# Minibinder variants against the endonuclease VapC

Target, the tRNA(fMet)-specific endonuclease VapC: MLKFMLDTNICIFTIKNKPASVRERFNLNQGKMCISSVTLMELIYGAEKSQMPERNLAVIEGFVSRIDVLDYDAAAATHTGQIRAELARQGRPVGPFDQMIAGHARSRGLIIVTNNTREFERVGGLRTEDWS

Starting minibinder, 69 residues: RKKLERHMNKFRGRAAIFFKIFGLEENENPTEEDIAKFLASVEEEFEDPEDFEEFKRLFLAYMNGEDDQ

Co-folded model of the target and the binder:
Amino acid sequence: MLKFMLDTNICIFTIKNKPASVRERFNLNQGKMCISSVTLMELIYGAEKSQMPERNLAVIEGFVSRIDVLDYDAAAATHTGQIRAELARQGRPVGPFDQMIAGHARSRGLIIVTNNTREFERVGGLRTEDWS
Amino acid sequence: RKKLERHMNKFRGRAAIFFKIFGLEENENPTEEDIAKFLASVEEEFEDPEDFEEFKRLFLAYMNGEDDQ
């Protein structure tokens, strides 16, 4: 049963194994983790723009094979729109992809795993953990 | 390094920048030209020049801070 949605930074730290605490928690929670397809898009863009696109795409494939990728759907978009409006009224900017990931996690009742808990804590109805 | 990572959290191109850093780190003795090419490649991921200049400052400080003995 899925419990955790990893944000993009946590995926990168897991891939690099730095800090090691992130990969340790990743391994302990196998079968409970997913990412949004928005995070997948960010990782693919990063690999395609890197010095070694083919190698980095293979690294991503290996990482993704160990987790679920959830399609960013209408429920995710609805929650994202609500979050964007609420944060705009507060004058508290969040990156556009982080807003989408937050909306996706909240729409599915998942805990966001992130190294940036202060930013995500501003989103009502969203639980966070920092595995770093 | 944590300052650099925190600076990166908000950017759309964050994954691309991290993969570029990983590629540079595989070179134990990067030349000035290697670093210049890296920085030029990273600059394209920033919309605001001030954000790139802060990245550059933090990254170069990180590279220089490894030589303390």

## The site

The site on VapC is mostly helical. One stretch runs from Thr8 to Lys18 and includes the hydrophobic Ile12 and Phe13. Another runs from Glu42 to Ile60, taking in Tyr45, Gly46 and Lys49. Further surface comes from Pro96, Phe97 and Asp98, and from the region around Asn115 and Arg118.

All structures and binding outcomes here come from a prediction model, and none is measured. Each trial makes one or more swaps in the template, the best design so far.

## Helix 2 and the surface around VapC Ile12 and Phe13

Trial 1 makes Phe19Tyr and Lys20Arg in the binder's helix 2, and ranks lower than the starting design. The swaps add a hydroxyl to a ring and broaden a positive group. Neither design can be placed reliably on VapC, so contacts offer no explanation.

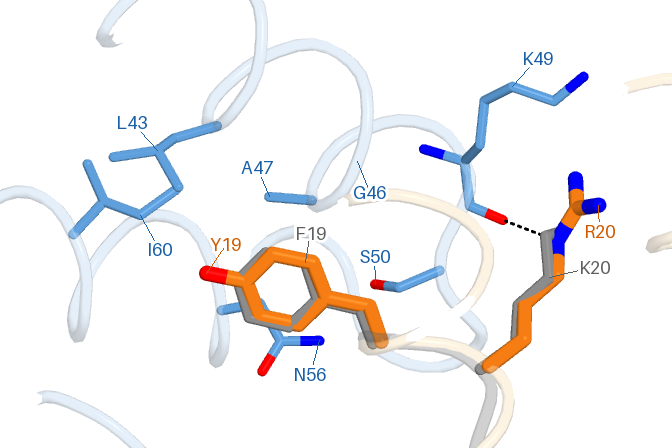
Phe19Tyr and Lys20Arg, with old side chains in gray, new ones in orange, and VapC residues including Gly46, Lys49 and Asn56 in blue. Here and below, any dashes link polar atoms that lie close in one sampled model; the text follows the consensus of the predictions, so the two can differ.

Trial 2, Phe18Leu in helix 2, is predicted to be helpful and becomes the template. The binder now takes a defined position, with Leu18 against VapC Asn9, Ile12 and Phe13. A compact, branched side chain probably fits this largely hydrophobic patch better than a rigid ring.

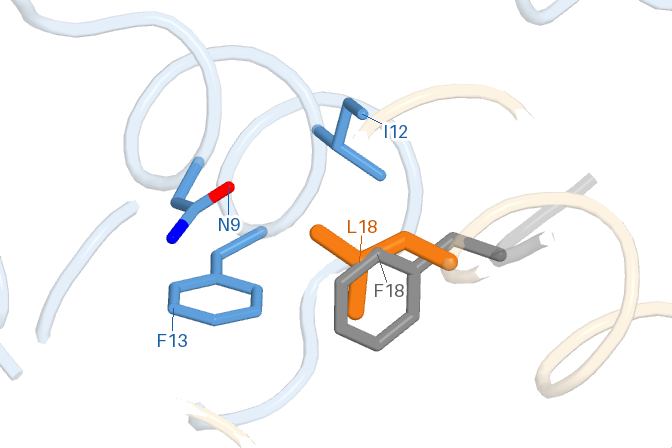
Phe18Leu beside VapC Asn9, Ile12 and Phe13.

In trial 3, Leu18Arg ranks lower. Arginine touches the same patch and adds a hydrogen bond to VapC Asn9, but binder Arg1, Glu5 and Arg12 lose their respective contacts with VapC Lys18, Phe13 and Pro96. Fitting a long, charged group against hydrophobic residues may cost more than the bond returns.

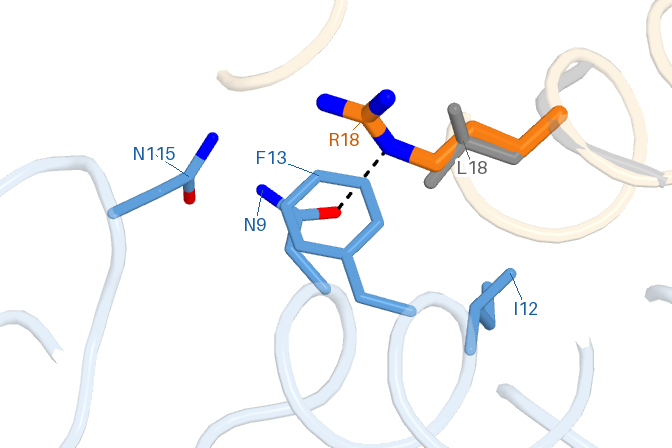
Leu18Arg with VapC Asn9, Ile12, Phe13 and Asn115.

Trial 4 makes Glu5Ala in helix 1 and is predicted to be harmful. Glutamate rests on VapC Phe13 and hydrogen-bonds to Asn115, whereas alanine only grazes Asn9 and Asn115. Binder Arg1, Arg12 and Lys20 also lose contacts. The position seems to need reach and a polar tip.

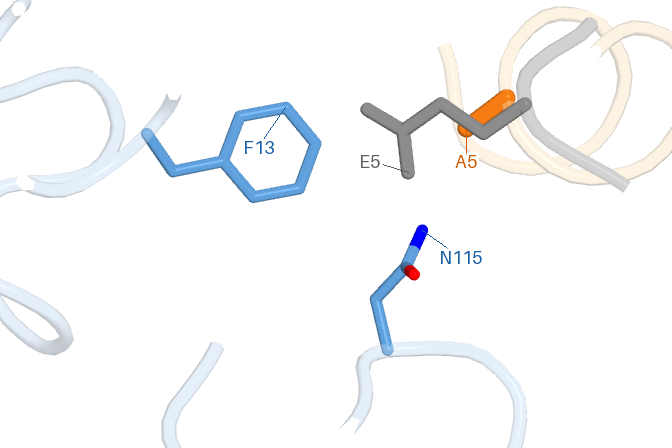
Glu5Ala near VapC Phe13 and Asn115.

Trial 5 pairs Phe19Lys with Phe22Ser in helix 2 and ranks far lower. In the template, Phe19 lies among VapC Ile12, Lys16, Gly46, Ala47, Ser50, Asn56 and Ile60, while Phe22 covers VapC Ile12, Phe13, Lys16 and Lys18. The variant has no reliable placement. Lost hydrophobic packing is the likely cause, though each swap's share is unknown.

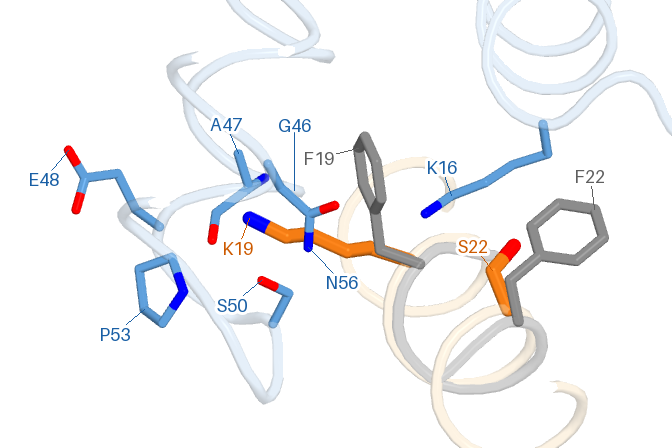
Phe19Lys and Phe22Ser laid onto the template's pose, with VapC residues including Lys16, Gly46, Ser50 and Asn56.

## Helix 1 and the surface around VapC Gly46 and Lys49

Trial 6, Lys10Gln in helix 1, is predicted to be harmless, ranking about level with the template, which stays unchanged. Both side chains only brush VapC Gly95 and Pro96, so the charge appears to matter little. Binder Arg1 loses its bond to VapC Lys18, and binder Glu5 its packing on VapC Phe13, without evident cost.

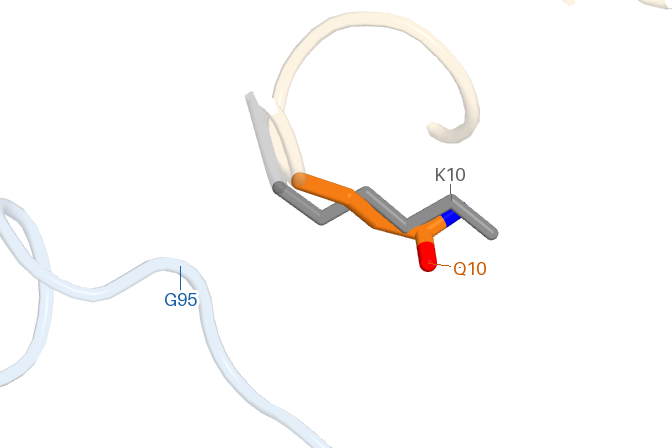
Lys10Gln near VapC Gly95.

Trial 7 makes Phe19Leu alone and ranks lower. Of the broad VapC pocket that the ring fills, leucine reaches only Ile12 and Gly46, and binder Lys20 stops leaning on VapC Lys49. Hydrophobic character alone seems insufficient here without the size and flat shape of phenylalanine.

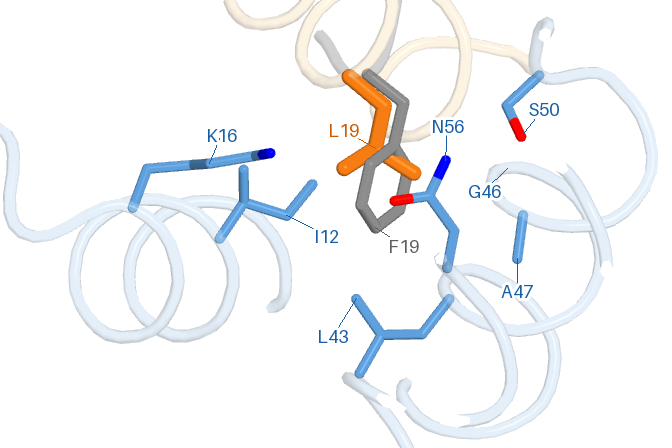
Phe19Leu among VapC residues including Ile12, Lys16, Gly46 and Asn56.

Lys20Tyr, the helix 2 swap of trial 8, is predicted to be harmful. Both residues lie against VapC Lys49 and hydrogen-bond to its backbone. Tyrosine adds contact with VapC Ser50, but a backbone hydrogen bond to Gln51 disappears. That loss may contribute, although such similar contacts do not clearly explain the result.

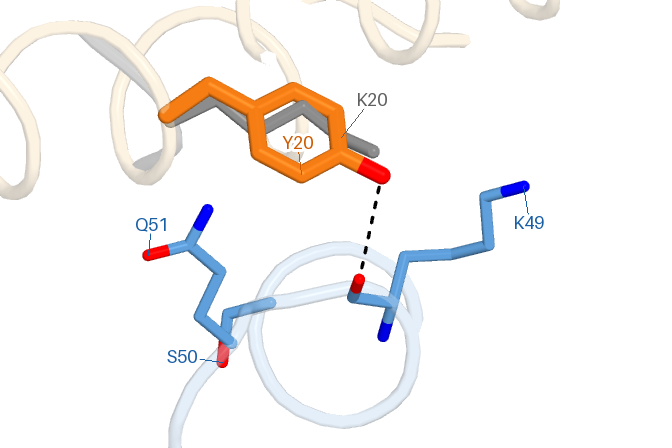
Lys20Tyr with VapC Lys49, Ser50 and Gln51.

In trial 9, Arg6Thr in helix 1 ranks lower. The arginine sits near VapC Arg118, so removing its charge might be expected to relieve repulsion. Threonine, however, makes no lasting contact, and binder Arg12 and Lys20 lose their packing on VapC Pro96 and Lys49. The local contacts leave this unexplained, though threonine's poorer fit to helices is a possible cause.

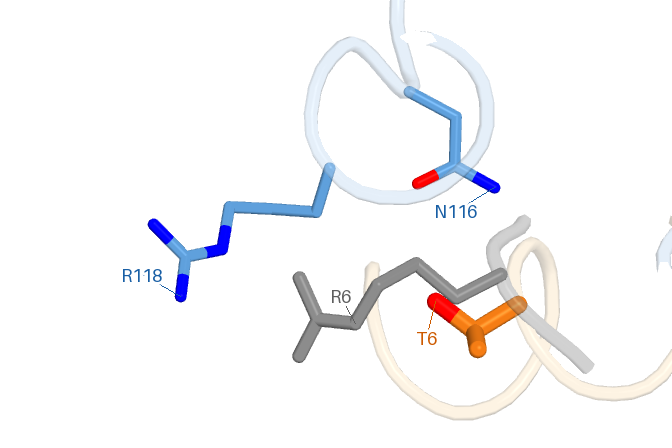
Arg6Thr near VapC Asn116 and Arg118.

## The charged patches at VapC Glu42, Asp98 and Arg55

Trial 10 combines Arg14Asn and Glu26Trp, both in helix 2, and is predicted to be very harmful. The template's Arg14 forms salt bridges with VapC Glu42 and Asp98, and its Glu26 pairs with VapC Arg55. Neither neutral replacement can form a salt bridge, which may be why the variant finds no settled position.

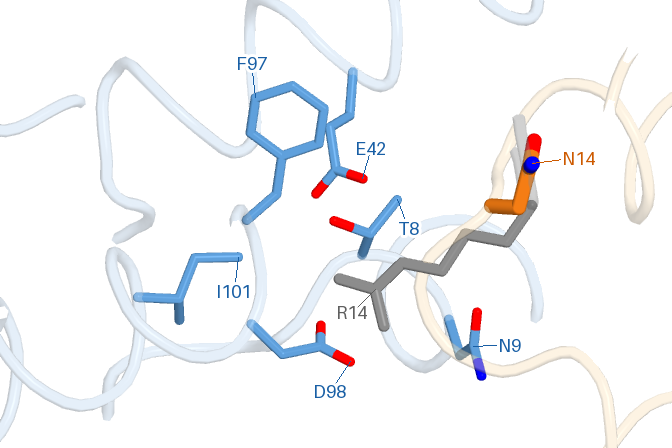
Arg14Asn with VapC residues including Glu42, Phe97 and Asp98.

With Arg14Ala and Phe19Leu, trial 11 ranks far lower. The binder again lacks a dependable placement. Phe19Leu alone was less damaging, so the further drop suggests that alanine is a poor substitute for arginine beside the acidic VapC Glu42 and Asp98.

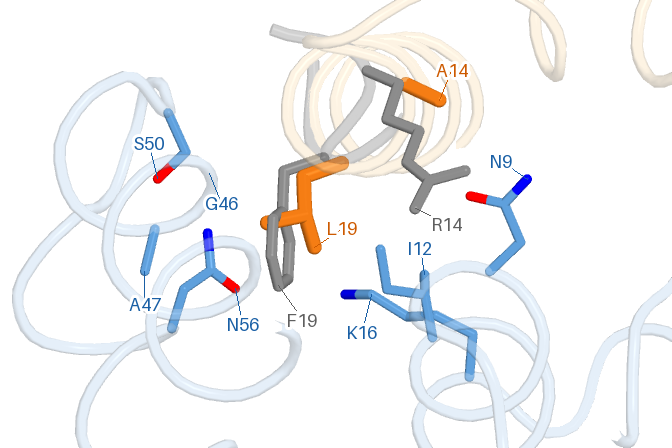
Arg14Ala and Phe19Leu with VapC residues including Asn9, Ile12, Gly46 and Asn56.

Trial 12 makes Arg14His and Phe22Ser, a pair predicted to be strongly harmful. No clear binding arrangement remains. Histidine is shorter than arginine and mostly uncharged, and serine cannot cover VapC Ile12 and Phe13 as a ring does. Either change, or both, could be responsible.

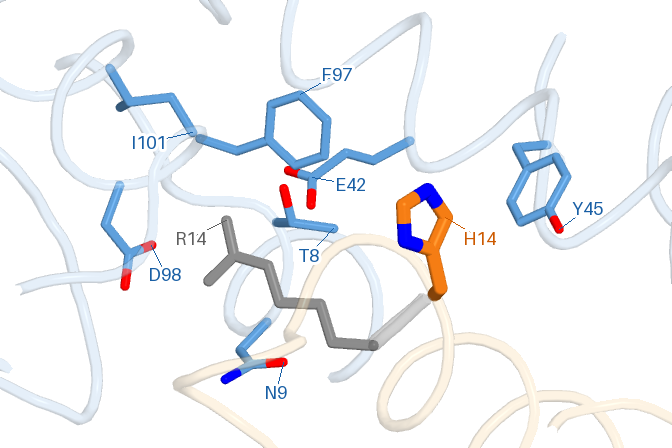
Arg14His with VapC residues including Glu42, Tyr45 and Asp98.

Trial 13 joins Arg12Asn, in the loop before helix 2, with Glu26Ala and ranks lower. Binder residue 12 keeps its contact with VapC Phe97 but leaves Pro96, and alanine gives up the salt bridge to VapC Arg55. Binder Arg1, Ala15 and Lys20 lose contacts too. The missing charge pair is a plausible cause, but it is not tested alone.

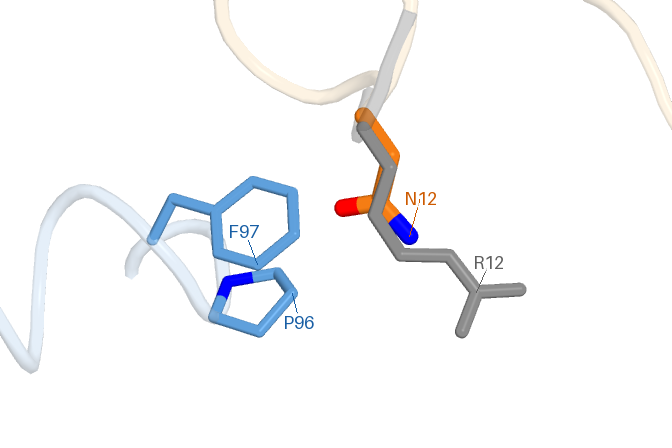
Arg12Asn beside VapC Pro96 and Phe97.

## The binder's N-terminus and the turn into helix 2

Trial 14, Arg1Met at the binder's N-terminus, ranks higher and is carried forward alongside Leu18. Arginine's hydrogen bond to the backbone of VapC Lys18 is gone, methionine has no steady partner, and binder Arg12 comes off VapC Pro96. The contacts do not account for the gain.

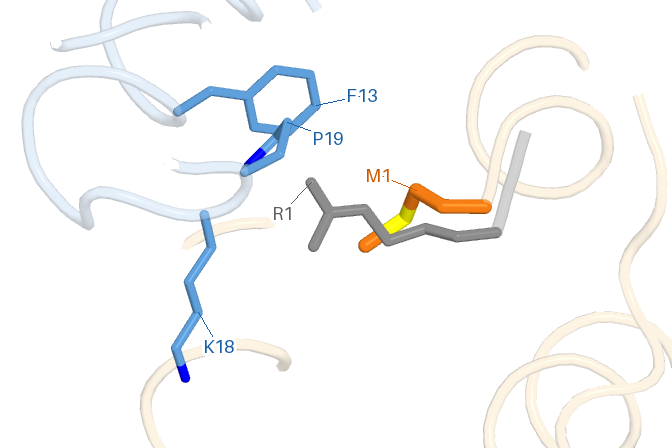
Arg1Met near VapC Phe13, Lys18 and Pro19.

In trial 15, Ala15Tyr in helix 2 is predicted to be very harmful. Alanine's methyl group sits directly against VapC Glu42, and with tyrosine the binder cannot be placed with confidence. There is probably no room for a ring where the helix lies so close to the target.

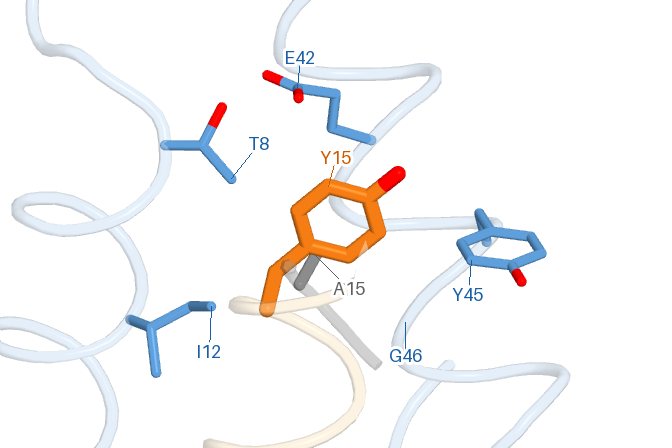
Ala15Tyr with VapC Thr8, Ile12, Glu42, Tyr45 and Gly46.

Trial 16 makes Asn9Asp in helix 1 and Arg12Pro in the following loop, and ranks far higher. Both swaps enter the template. Binder Asp9 keeps the hydrogen bond to VapC Asn9, despite bringing a like charge near VapC Asp98, and Pro12 rests on VapC Phe97 as arginine did. Binder Met1 now meets VapC Phe13, and binder Arg6 meets VapC Asn116. Proline may stiffen the loop and help seat the helices, but neither swap can be credited separately.

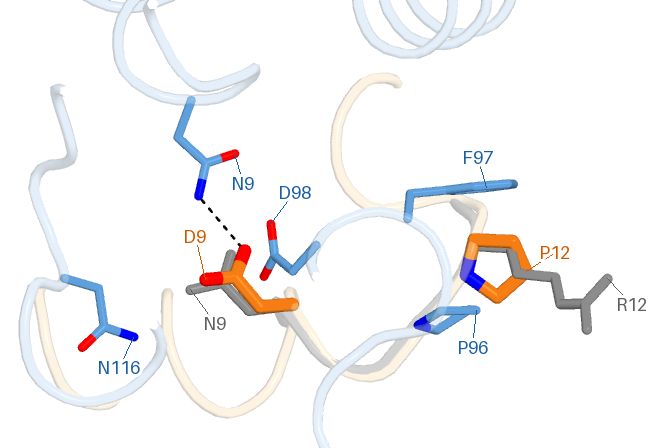
Asn9Asp and Arg12Pro with VapC Asn9, Pro96, Phe97, Asp98 and Asn116.

Trial 17, Ala16Gly with Phe19Leu in helix 2, ranks far lower. Alanine lies against VapC Tyr45 and Lys49, whereas glycine only skims Gly46, and leucine retains just Ile12 from the pocket. Binder Ala15 shifts from VapC Glu42 to Leu43, binder Lys20 lets go of VapC Lys49, and binder Glu26 gains a salt bridge with VapC Lys16. The smaller side chains appear to let the helix slip, and glycine may also loosen it.

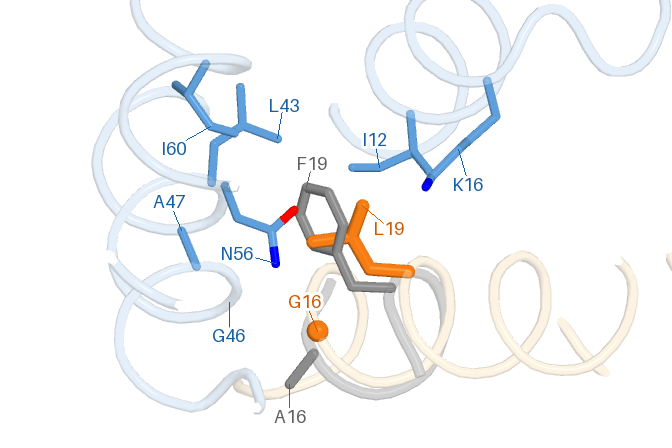
Ala16Gly and Phe19Leu with VapC residues including Ile12, Lys16, Leu43 and Gly46.

## The whole interface

The best design is that of trial 16, carrying Arg1Met, Asn9Asp, Arg12Pro and Phe18Leu. It ranks far higher than the start, and its interface is predicted with confidence.

Its sequence: MKKLERHMDKFPGRAAILFKIFGLEENENPTEEDIAKFLASVEEEFEDPEDFEEFKRLFLAYMNGEDDQ

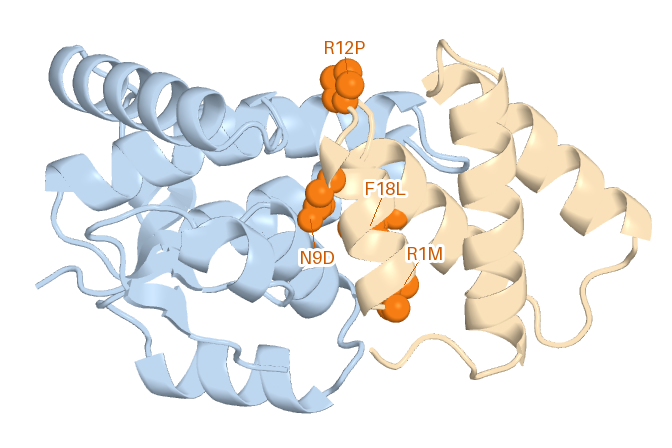
The final complex, with VapC in pale blue, the binder in pale orange, and side chains that differ from the start as orange spheres.

The predictions favor an interface carried by the binder's helix 2. Position 18 suits leucine against VapC Ile12 and Phe13, while position 19 suits phenylalanine, which spans the pocket from VapC Ile12 to Ile60. Arginine is favored at 14, facing VapC Glu42 and Asp98, and a small residue at 15. Binder Ala16, Phe22 and Glu26 also look worth keeping, though their evidence comes only from paired swaps.

Around this core, the predictions favor binder Met1, Glu5, Arg6 and Lys20, with Asp9 and Pro12 taken together. Position 10 tolerates glutamine. Binder Lys2, Glu25 and Glu45 form modelled salt bridges with VapC Asp130, Lys18 and Lys49 respectively, but no trial tests them.

The predictions argue against bulk at binder position 15, phenylalanine or arginine at 18, a smaller side chain at 19, and loss of the positive charge at 14.